# Designing a minibinder against a DUF2794 protein

How can a small helical protein hold on to a surface that is partly nonpolar, partly charged and partly exposed backbone? The target, a DUF2794 domain-containing protein from Alphaproteobacteria, poses this problem at a site where a helix lies beside strands. Glycine and alanine leave room for incoming side chains, while nearby polar groups need partners to replace any water they lose.

Target sequence: MSVKLKSEFSSFQRLELHMIQSVYGRGVAAGIWKDYAIDIGQAVAVFSIYRNASEVPVYQVIKDPKLRNKQGQYRVVTQTGQILKRGDDLKQVLKSLDKFQTHLSVV

Starting binder, 65 residues: QSELEELIEEFEELQFIDWREIAEEIYRDLEREYGSEEAERKLKRYIDRQREKYEEFVERILEEQ

This is the structural model for those sequences.
Amino acid sequence: MSVKLKSEFSSFQRLELHMIQSVYGRGVAAGIWKDYAIDIGQAVAVFSIYRNASEVPVYQVIKDPKLRNKQGQYRVVTQTGQILKRGDDLKQVLKSLDKFQTHLSVV
Amino acid sequence: QSELEELIEEFEELQFIDWREIAEEIYRDLEREYGSEEAERKLKRYIDRQREKYEEFVERILEEQ
Repeated sequence: MSVKLKSEFSSFQRLELHMIQSVYGRGVAAGIWKDYAIDIGQAVAVFSIYRNASEVPVYQVIKDPKLRNKQGQYRVVTQTGQILKRGDDLKQVLKSLDKFQTHLSVV
Repeated sequence: QSELEELIEEFEELQFIDWREIAEEIYRDLEREYGSEEAERKLKRYIDRQREKYEEFVERILEEQ
């Protein structure tokens, strides 16, 4: 079974999910988005953030282990595909989402 | 019933994260920014959404049975 984990799937580690969920959850509490989905594929893992149950995520956090020590194994992209930040330090990459706090009031 | 409970436990174990710890972090951040009363209201919104997602997950498992 260990070969299956190494070769078939790219997934988020527990600490990575913790960091992503903390940022995502704060946005839910603030009312700026309300849903997420996780896709685990052969090459990348993707955490998609949705304002509503819509056709297109407003943001995606992408982990691509092949880019570690190159362009960076993590990136945050917008719904148009623009990369807000990339790098090997997930905490720093997720700071690009901290600027989403410019939003309408939340109930 | 026993099968349903096993499926739920397996999916909960696959989460790999401590939701209580995440909720505590969110609360501390909200409290610092908004004060305790508003932070509690915002945290409840988060918790209610997480419960809704869990219920949706359970419904999909039942439909696939």

Every structure described here, and every gain, loss or lack of change, is estimated by computation rather than measured. Each candidate is made from, and compared with, the current lead, which is initially the starting binder.

## Tyr46Trp

Tyr46Trp is predicted to bind more weakly. Tyr46, in the binder's third helix, lies against target Gly25 and Val28. The candidate cannot be placed reliably, so we can only infer that the larger ring fits poorly among its present neighbours.

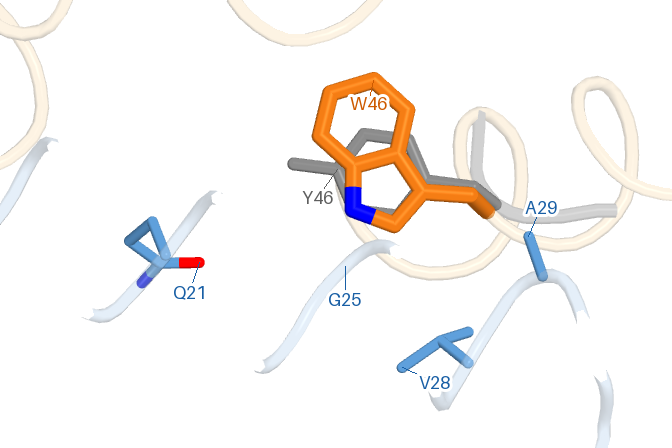
Tyr46Trp near target Gly25 and Val28, with the old side chain gray, the new one orange and target residues blue. Throughout, dashed lines are the polar contacts of just the one model drawn; the discussion ignores those that don't recur across predictions.

## Glu21Pro + Glu25Gln + Glu38Met

With Glu21Pro + Glu25Gln + Glu38Met, predicted affinity falls. In the binder's second helix, Glu21 rests on target His18 and Glu25 hydrogen-bonds to His18 and Ser22; Glu38 has no lasting contact. Proline may disturb the helix, but the binding mode becomes uncertain and the mutations cannot be judged separately.

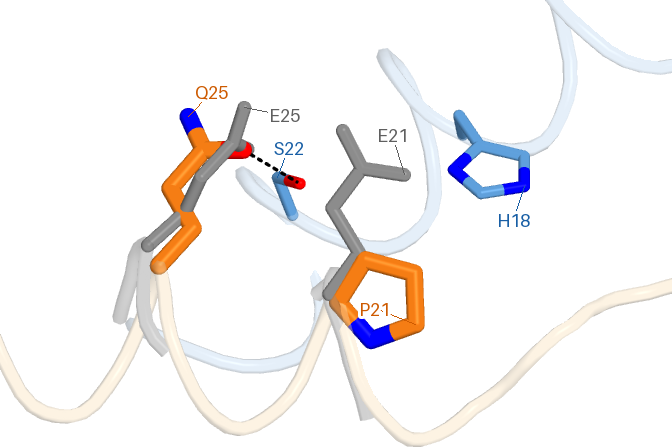
Glu21Pro and Glu25Gln beside target His18 and Ser22.

## Lys42Glu

Lys42Glu brings a large predicted loss, with no dependable model of the complex. Binder Lys42 lies against target Ala29. Lysine offers a long hydrocarbon stem, whereas glutamate brings a negative charge nearer this nonpolar spot, a plausible source of the penalty.

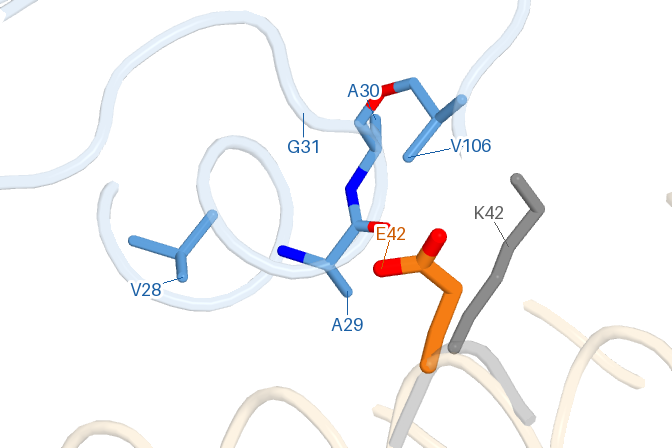
Lys42Glu near target Ala29 and Ala30, overlaid on the earlier design's pose.

## Lys53Pro

Lys53Pro is predicted to bind far more weakly, and its placement is uncertain. Binder Lys53 forms a salt bridge with target Asp35, leans on Tyr36 and hydrogen-bonds to that residue's backbone. Proline can supply neither polar interaction and probably also bends the third helix.

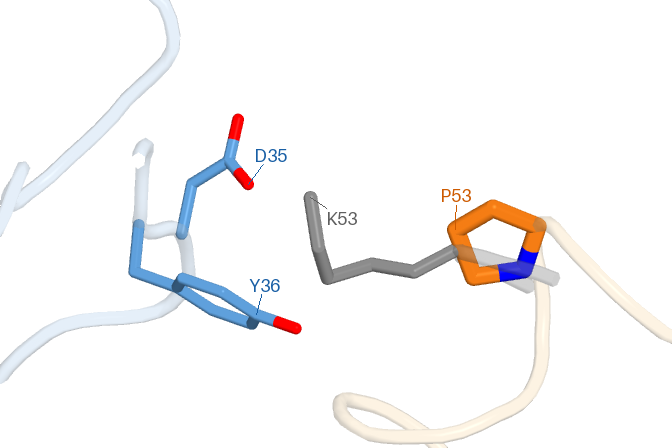
Lys53Pro with target Asp35 and Tyr36, overlaid on the earlier design's pose.

## Glu25Gln + Ile26Glu + Lys42Val

Predicted affinity is much lower for Glu25Gln + Ile26Glu + Lys42Val. The original residues meet target His18 and Ser22, Gly25, and Ala29, respectively. Burying a carboxylate against Gly25 would probably be costly, although no trustworthy pose emerges and any of these mutations could contribute.

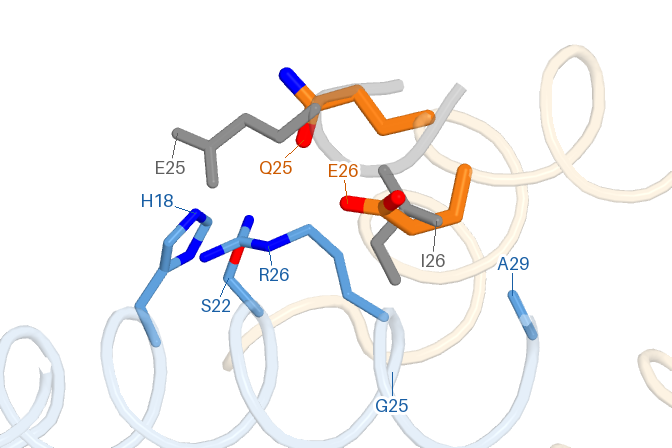
Ile26Glu and Glu25Gln near target His18, Ser22 and Gly25.

## Asp18Tyr

Asp18Tyr reduces predicted binding and leaves the binder's position unresolved. Asp18, in the loop after the binder's first helix, only grazes target Arg14, so contacts explain little. Aspartate often stabilizes the start of a helix and may do so here.

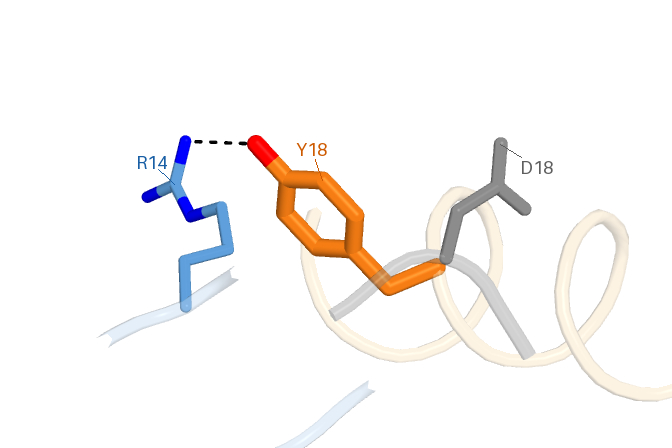
Asp18Tyr beside target Arg14.

## Gln15Leu + Ile22Leu + Leu30Pro + Tyr46Thr

For Gln15Leu + Ile22Leu + Leu30Pro + Tyr46Thr, predicted affinity falls sharply. Binder Gln15 has no regular partner, but Ile22 meets target His18 and Gln21, Leu30 meets Ala29, and Tyr46 covers Gly25 and Val28. Without a credible pose, the helix-breaking proline and the missing aromatic ring are only suspects.

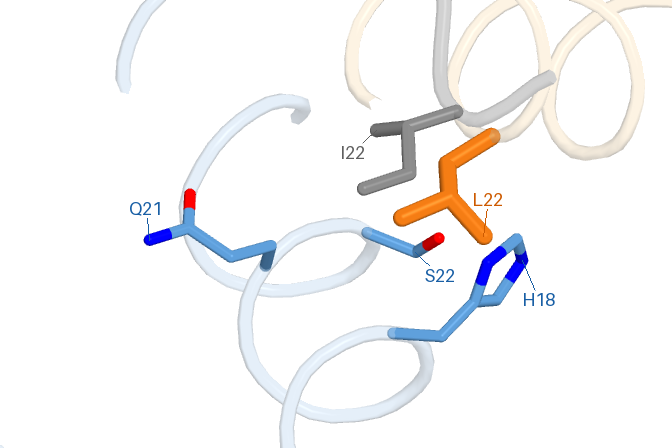
Ile22Leu near target His18, Gln21 and Ser22, overlaid on the earlier design's pose.

## Leu30Ser

Leu30Ser leaves predicted binding essentially unchanged. Serine gives up leucine's contact with target Ala29, the binder shifts, and its Glu21 leaves target His18. These contacts appear dispensable, and the starting binder remains the current lead.

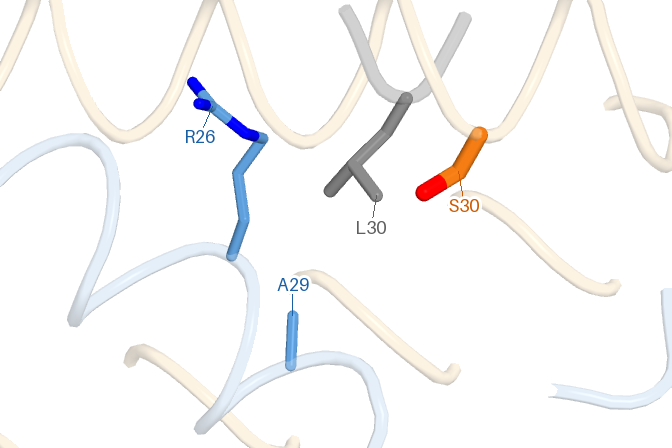
Leu30Ser near target Arg26 and Ala29.

## Asp18Leu + Glu21Asp

Asp18Leu + Glu21Asp gives a predicted loss and no reliable arrangement of the two chains. It replaces the binder aspartate near target Arg14 and shortens the side chain resting on His18. As with tyrosine, losing Asp18 may unsettle the loop, though Glu21Asp could share the blame.

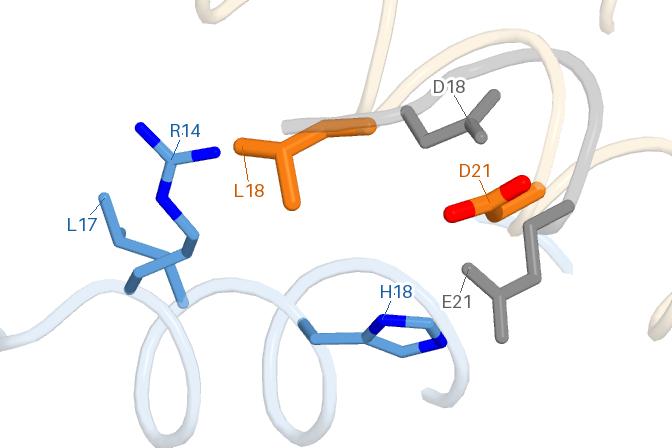
Asp18Leu and Glu21Asp near target Arg14, Leu17 and His18.

## Glu9Ile + Leu14Val + Ile22Val

Glu9Ile + Leu14Val + Ile22Val is predicted to bind more tightly and becomes the current lead. Two first-helix positions that lacked steady contacts now reach the target: Ile9 sits against Ile40, and Val14 brushes Tyr36. Val22 keeps the contacts with target His18 and Gln21, while binder Tyr46 gains a hydrogen bond to Gln21. Extra nonpolar burial may explain the gain, but the credit belongs to the set.

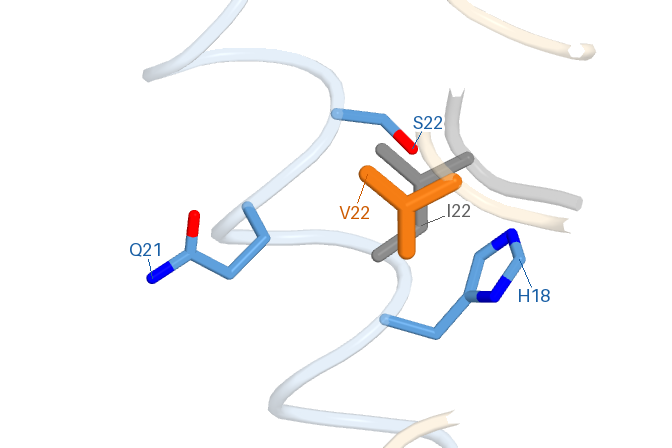
Ile22Val with target His18, Gln21 and Ser22.

## Arg49Met + Gln50Glu

With Arg49Met + Gln50Glu, predicted affinity is lower. Methionine preserves binder Arg49's packing against target Val28 and Lys34, but loses its hydrogen bond to the Lys34 backbone and its salt bridge with Asp35. Binder Glu50 gains a hydrogen bond to Tyr36, Glu10 bonds to the Ile38 backbone, and Tyr46 reaches Tyr24. These additions apparently cannot make up for the arginine, so the current lead stays.

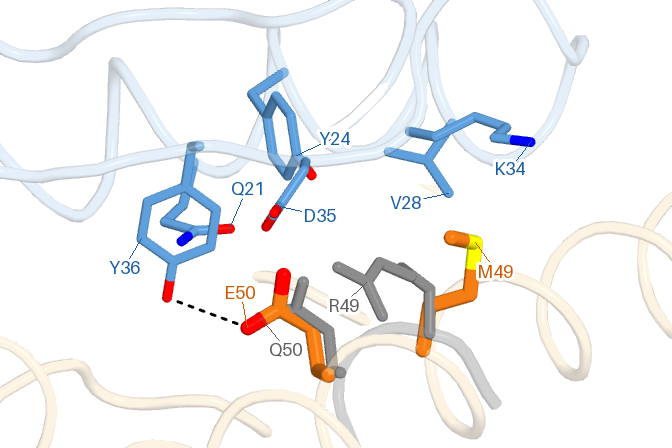
Arg49Met and Gln50Glu near target Val28, Lys34, Asp35 and Tyr36.

## Glu13Leu

Glu13Leu improves predicted binding and is carried forward. Binder Glu13 touches target Leu17, whereas leucine reaches both Leu17 and Ile40. Exchanging a charge for hydrocarbon probably suits this nonpolar patch. Nearby, binder Val14 settles against Tyr36, and Glu10 contacts Ile38 and hydrogen-bonds to its backbone, although Glu25 loses its bond to His18.

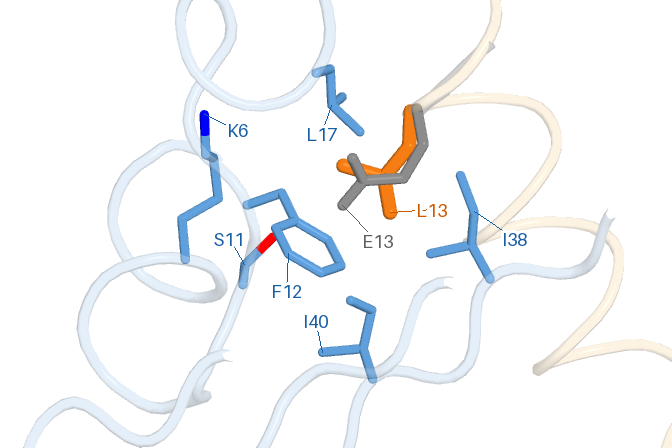
Glu13Leu among target residues including Leu17, Ile38 and Ile40.

## Ile17Val + Tyr46Trp

Predicted affinity rises with Ile17Val + Tyr46Trp, making this the current lead. Val17, in the binder's loop, keeps target Leu17 but releases His18. Trp46 gives up tyrosine's hydrogen bond to Gln21 and extends the packing from Gly25 and Val28 to Ala29. Binder Glu25 regains its bond to His18, while Asp18 and Glu21 lose their contacts with it.

Tyr46Trp alone gives a predicted loss in the starting binder. Either the intervening mutations and Val17 help accommodate the ring, or Val17 supplies the gain.

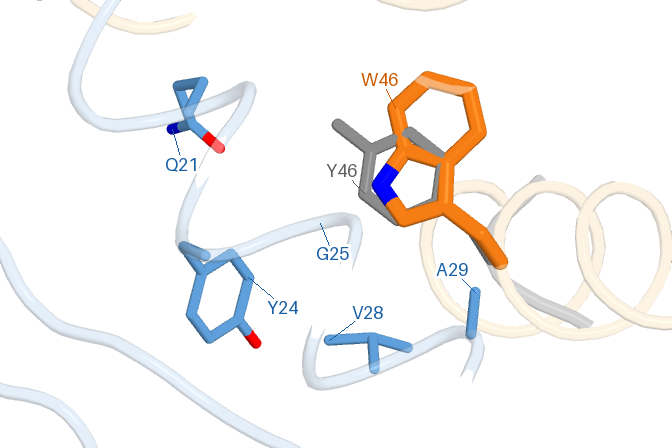
Tyr46Trp near target Gln21, Gly25, Val28 and Ala29.

## Ala39Gly

Ala39Gly makes no appreciable difference to predicted affinity and is not kept. Neither residue at this third-helix position holds a contact with the target, and glycine's weaker helix preference has no evident effect.

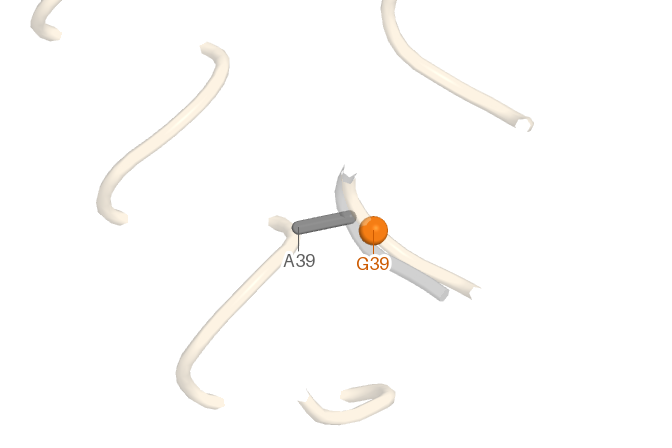
Ala39Gly, with no target residue close enough to be drawn.

## Phe16Met

Phe16Met yields a predicted gain and joins the current lead. At the end of the binder's first helix, phenylalanine lies against target Arg14; methionine keeps that contact and adds Gln13. A flexible chain may follow these polar residues' hydrocarbon stems better than a rigid ring.

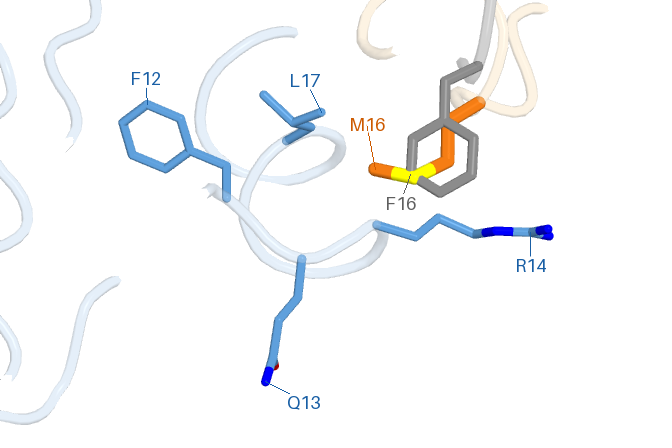
Phe16Met beside target Phe12, Gln13, Arg14 and Leu17.

## Tyr34His + Lys42Leu + Glu59Arg + Glu64Leu

Tyr34His + Lys42Leu + Glu59Arg + Glu64Leu is predicted to bind more tightly, and all four mutations are retained. Binder Leu42 takes over lysine's contact with target Ala29, which Trp46 now leaves. His34 loses tyrosine's glancing contact with Ala30, and positions 59 and 64 remain unengaged. Leucine suits a nonpolar partner, but the contacts do not clearly explain the gain.

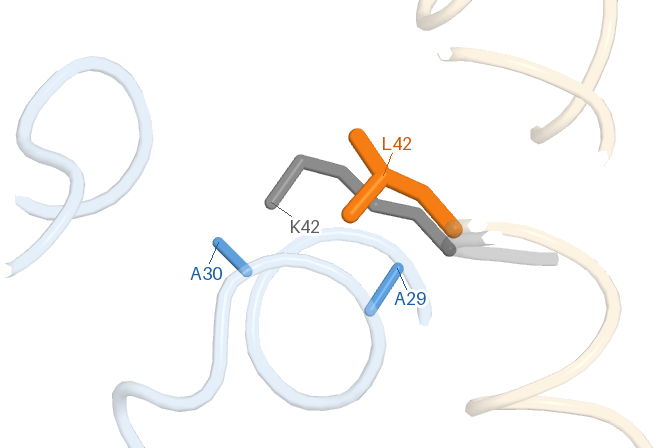
Lys42Leu next to target Ala29 and Ala30.

## Asp29Glu + Leu30Phe + Arg45Lys

Predicted binding is about the same with Asp29Glu + Leu30Phe + Arg45Lys, so the current lead stands. Binder Glu29 still touches target Arg26 but lacks aspartate's salt bridge. Phe30 reaches Arg26 as well as Ala29, and Lys45 preserves arginine's packing and hydrogen bond to the Ala29 backbone. The effects may be small or may cancel.

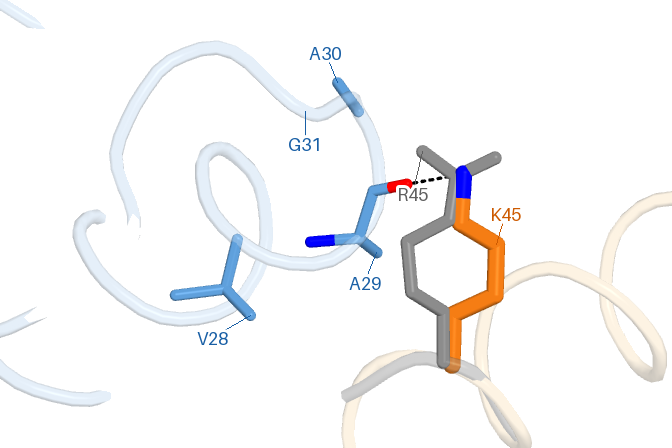
Arg45Lys near target Val28, Ala29, Ala30 and Gly31.

## The final design and what the target favors

The best design combines Glu9Ile + Glu13Leu + Leu14Val + Phe16Met + Ile17Val + Ile22Val + Tyr34His + Lys42Leu + Tyr46Trp + Glu59Arg + Glu64Leu. Its interface is modelled with confidence, and its predicted affinity is far higher than the starting binder's.

Final sequence: QSELEELIIEFELVQMVDWREVAEEIYRDLEREHGSEEAERLLKRWIDRQREKYEEFVRRILELQ

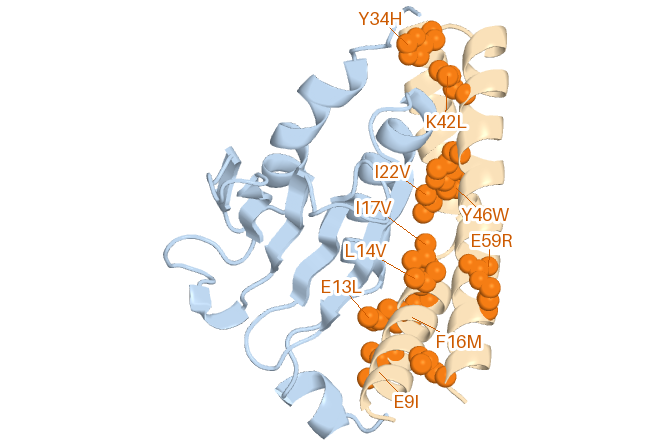
The final complex, with the target pale blue, the binder pale orange and side chains that differ from the start as orange spheres.

The predictions favor nonpolar side chains on the binder's first helix, especially Leu13 against target Leu17 and Ile40, and flexible Met16 beside Arg14. Along the target helix, they favor hydrophobic cover from binder Val22, Ile26, Leu42 and an aromatic at position 46, though most of this evidence comes from combined mutations and tryptophan's value appears to depend on context. Binder position 30 tolerates both serine and, in combination, phenylalanine.

At the target's strand, the predictions favor long, positively charged donors: binder Arg49 and Lys53 pair with Asp35 and with the backbones of Lys34 and Tyr36. They argue against removing those donors, replacing binder Asp18 with a bulky hydrophobic residue, putting carboxylates against target Ala29 or, less certainly, Gly25, and introducing proline into the contacting helices.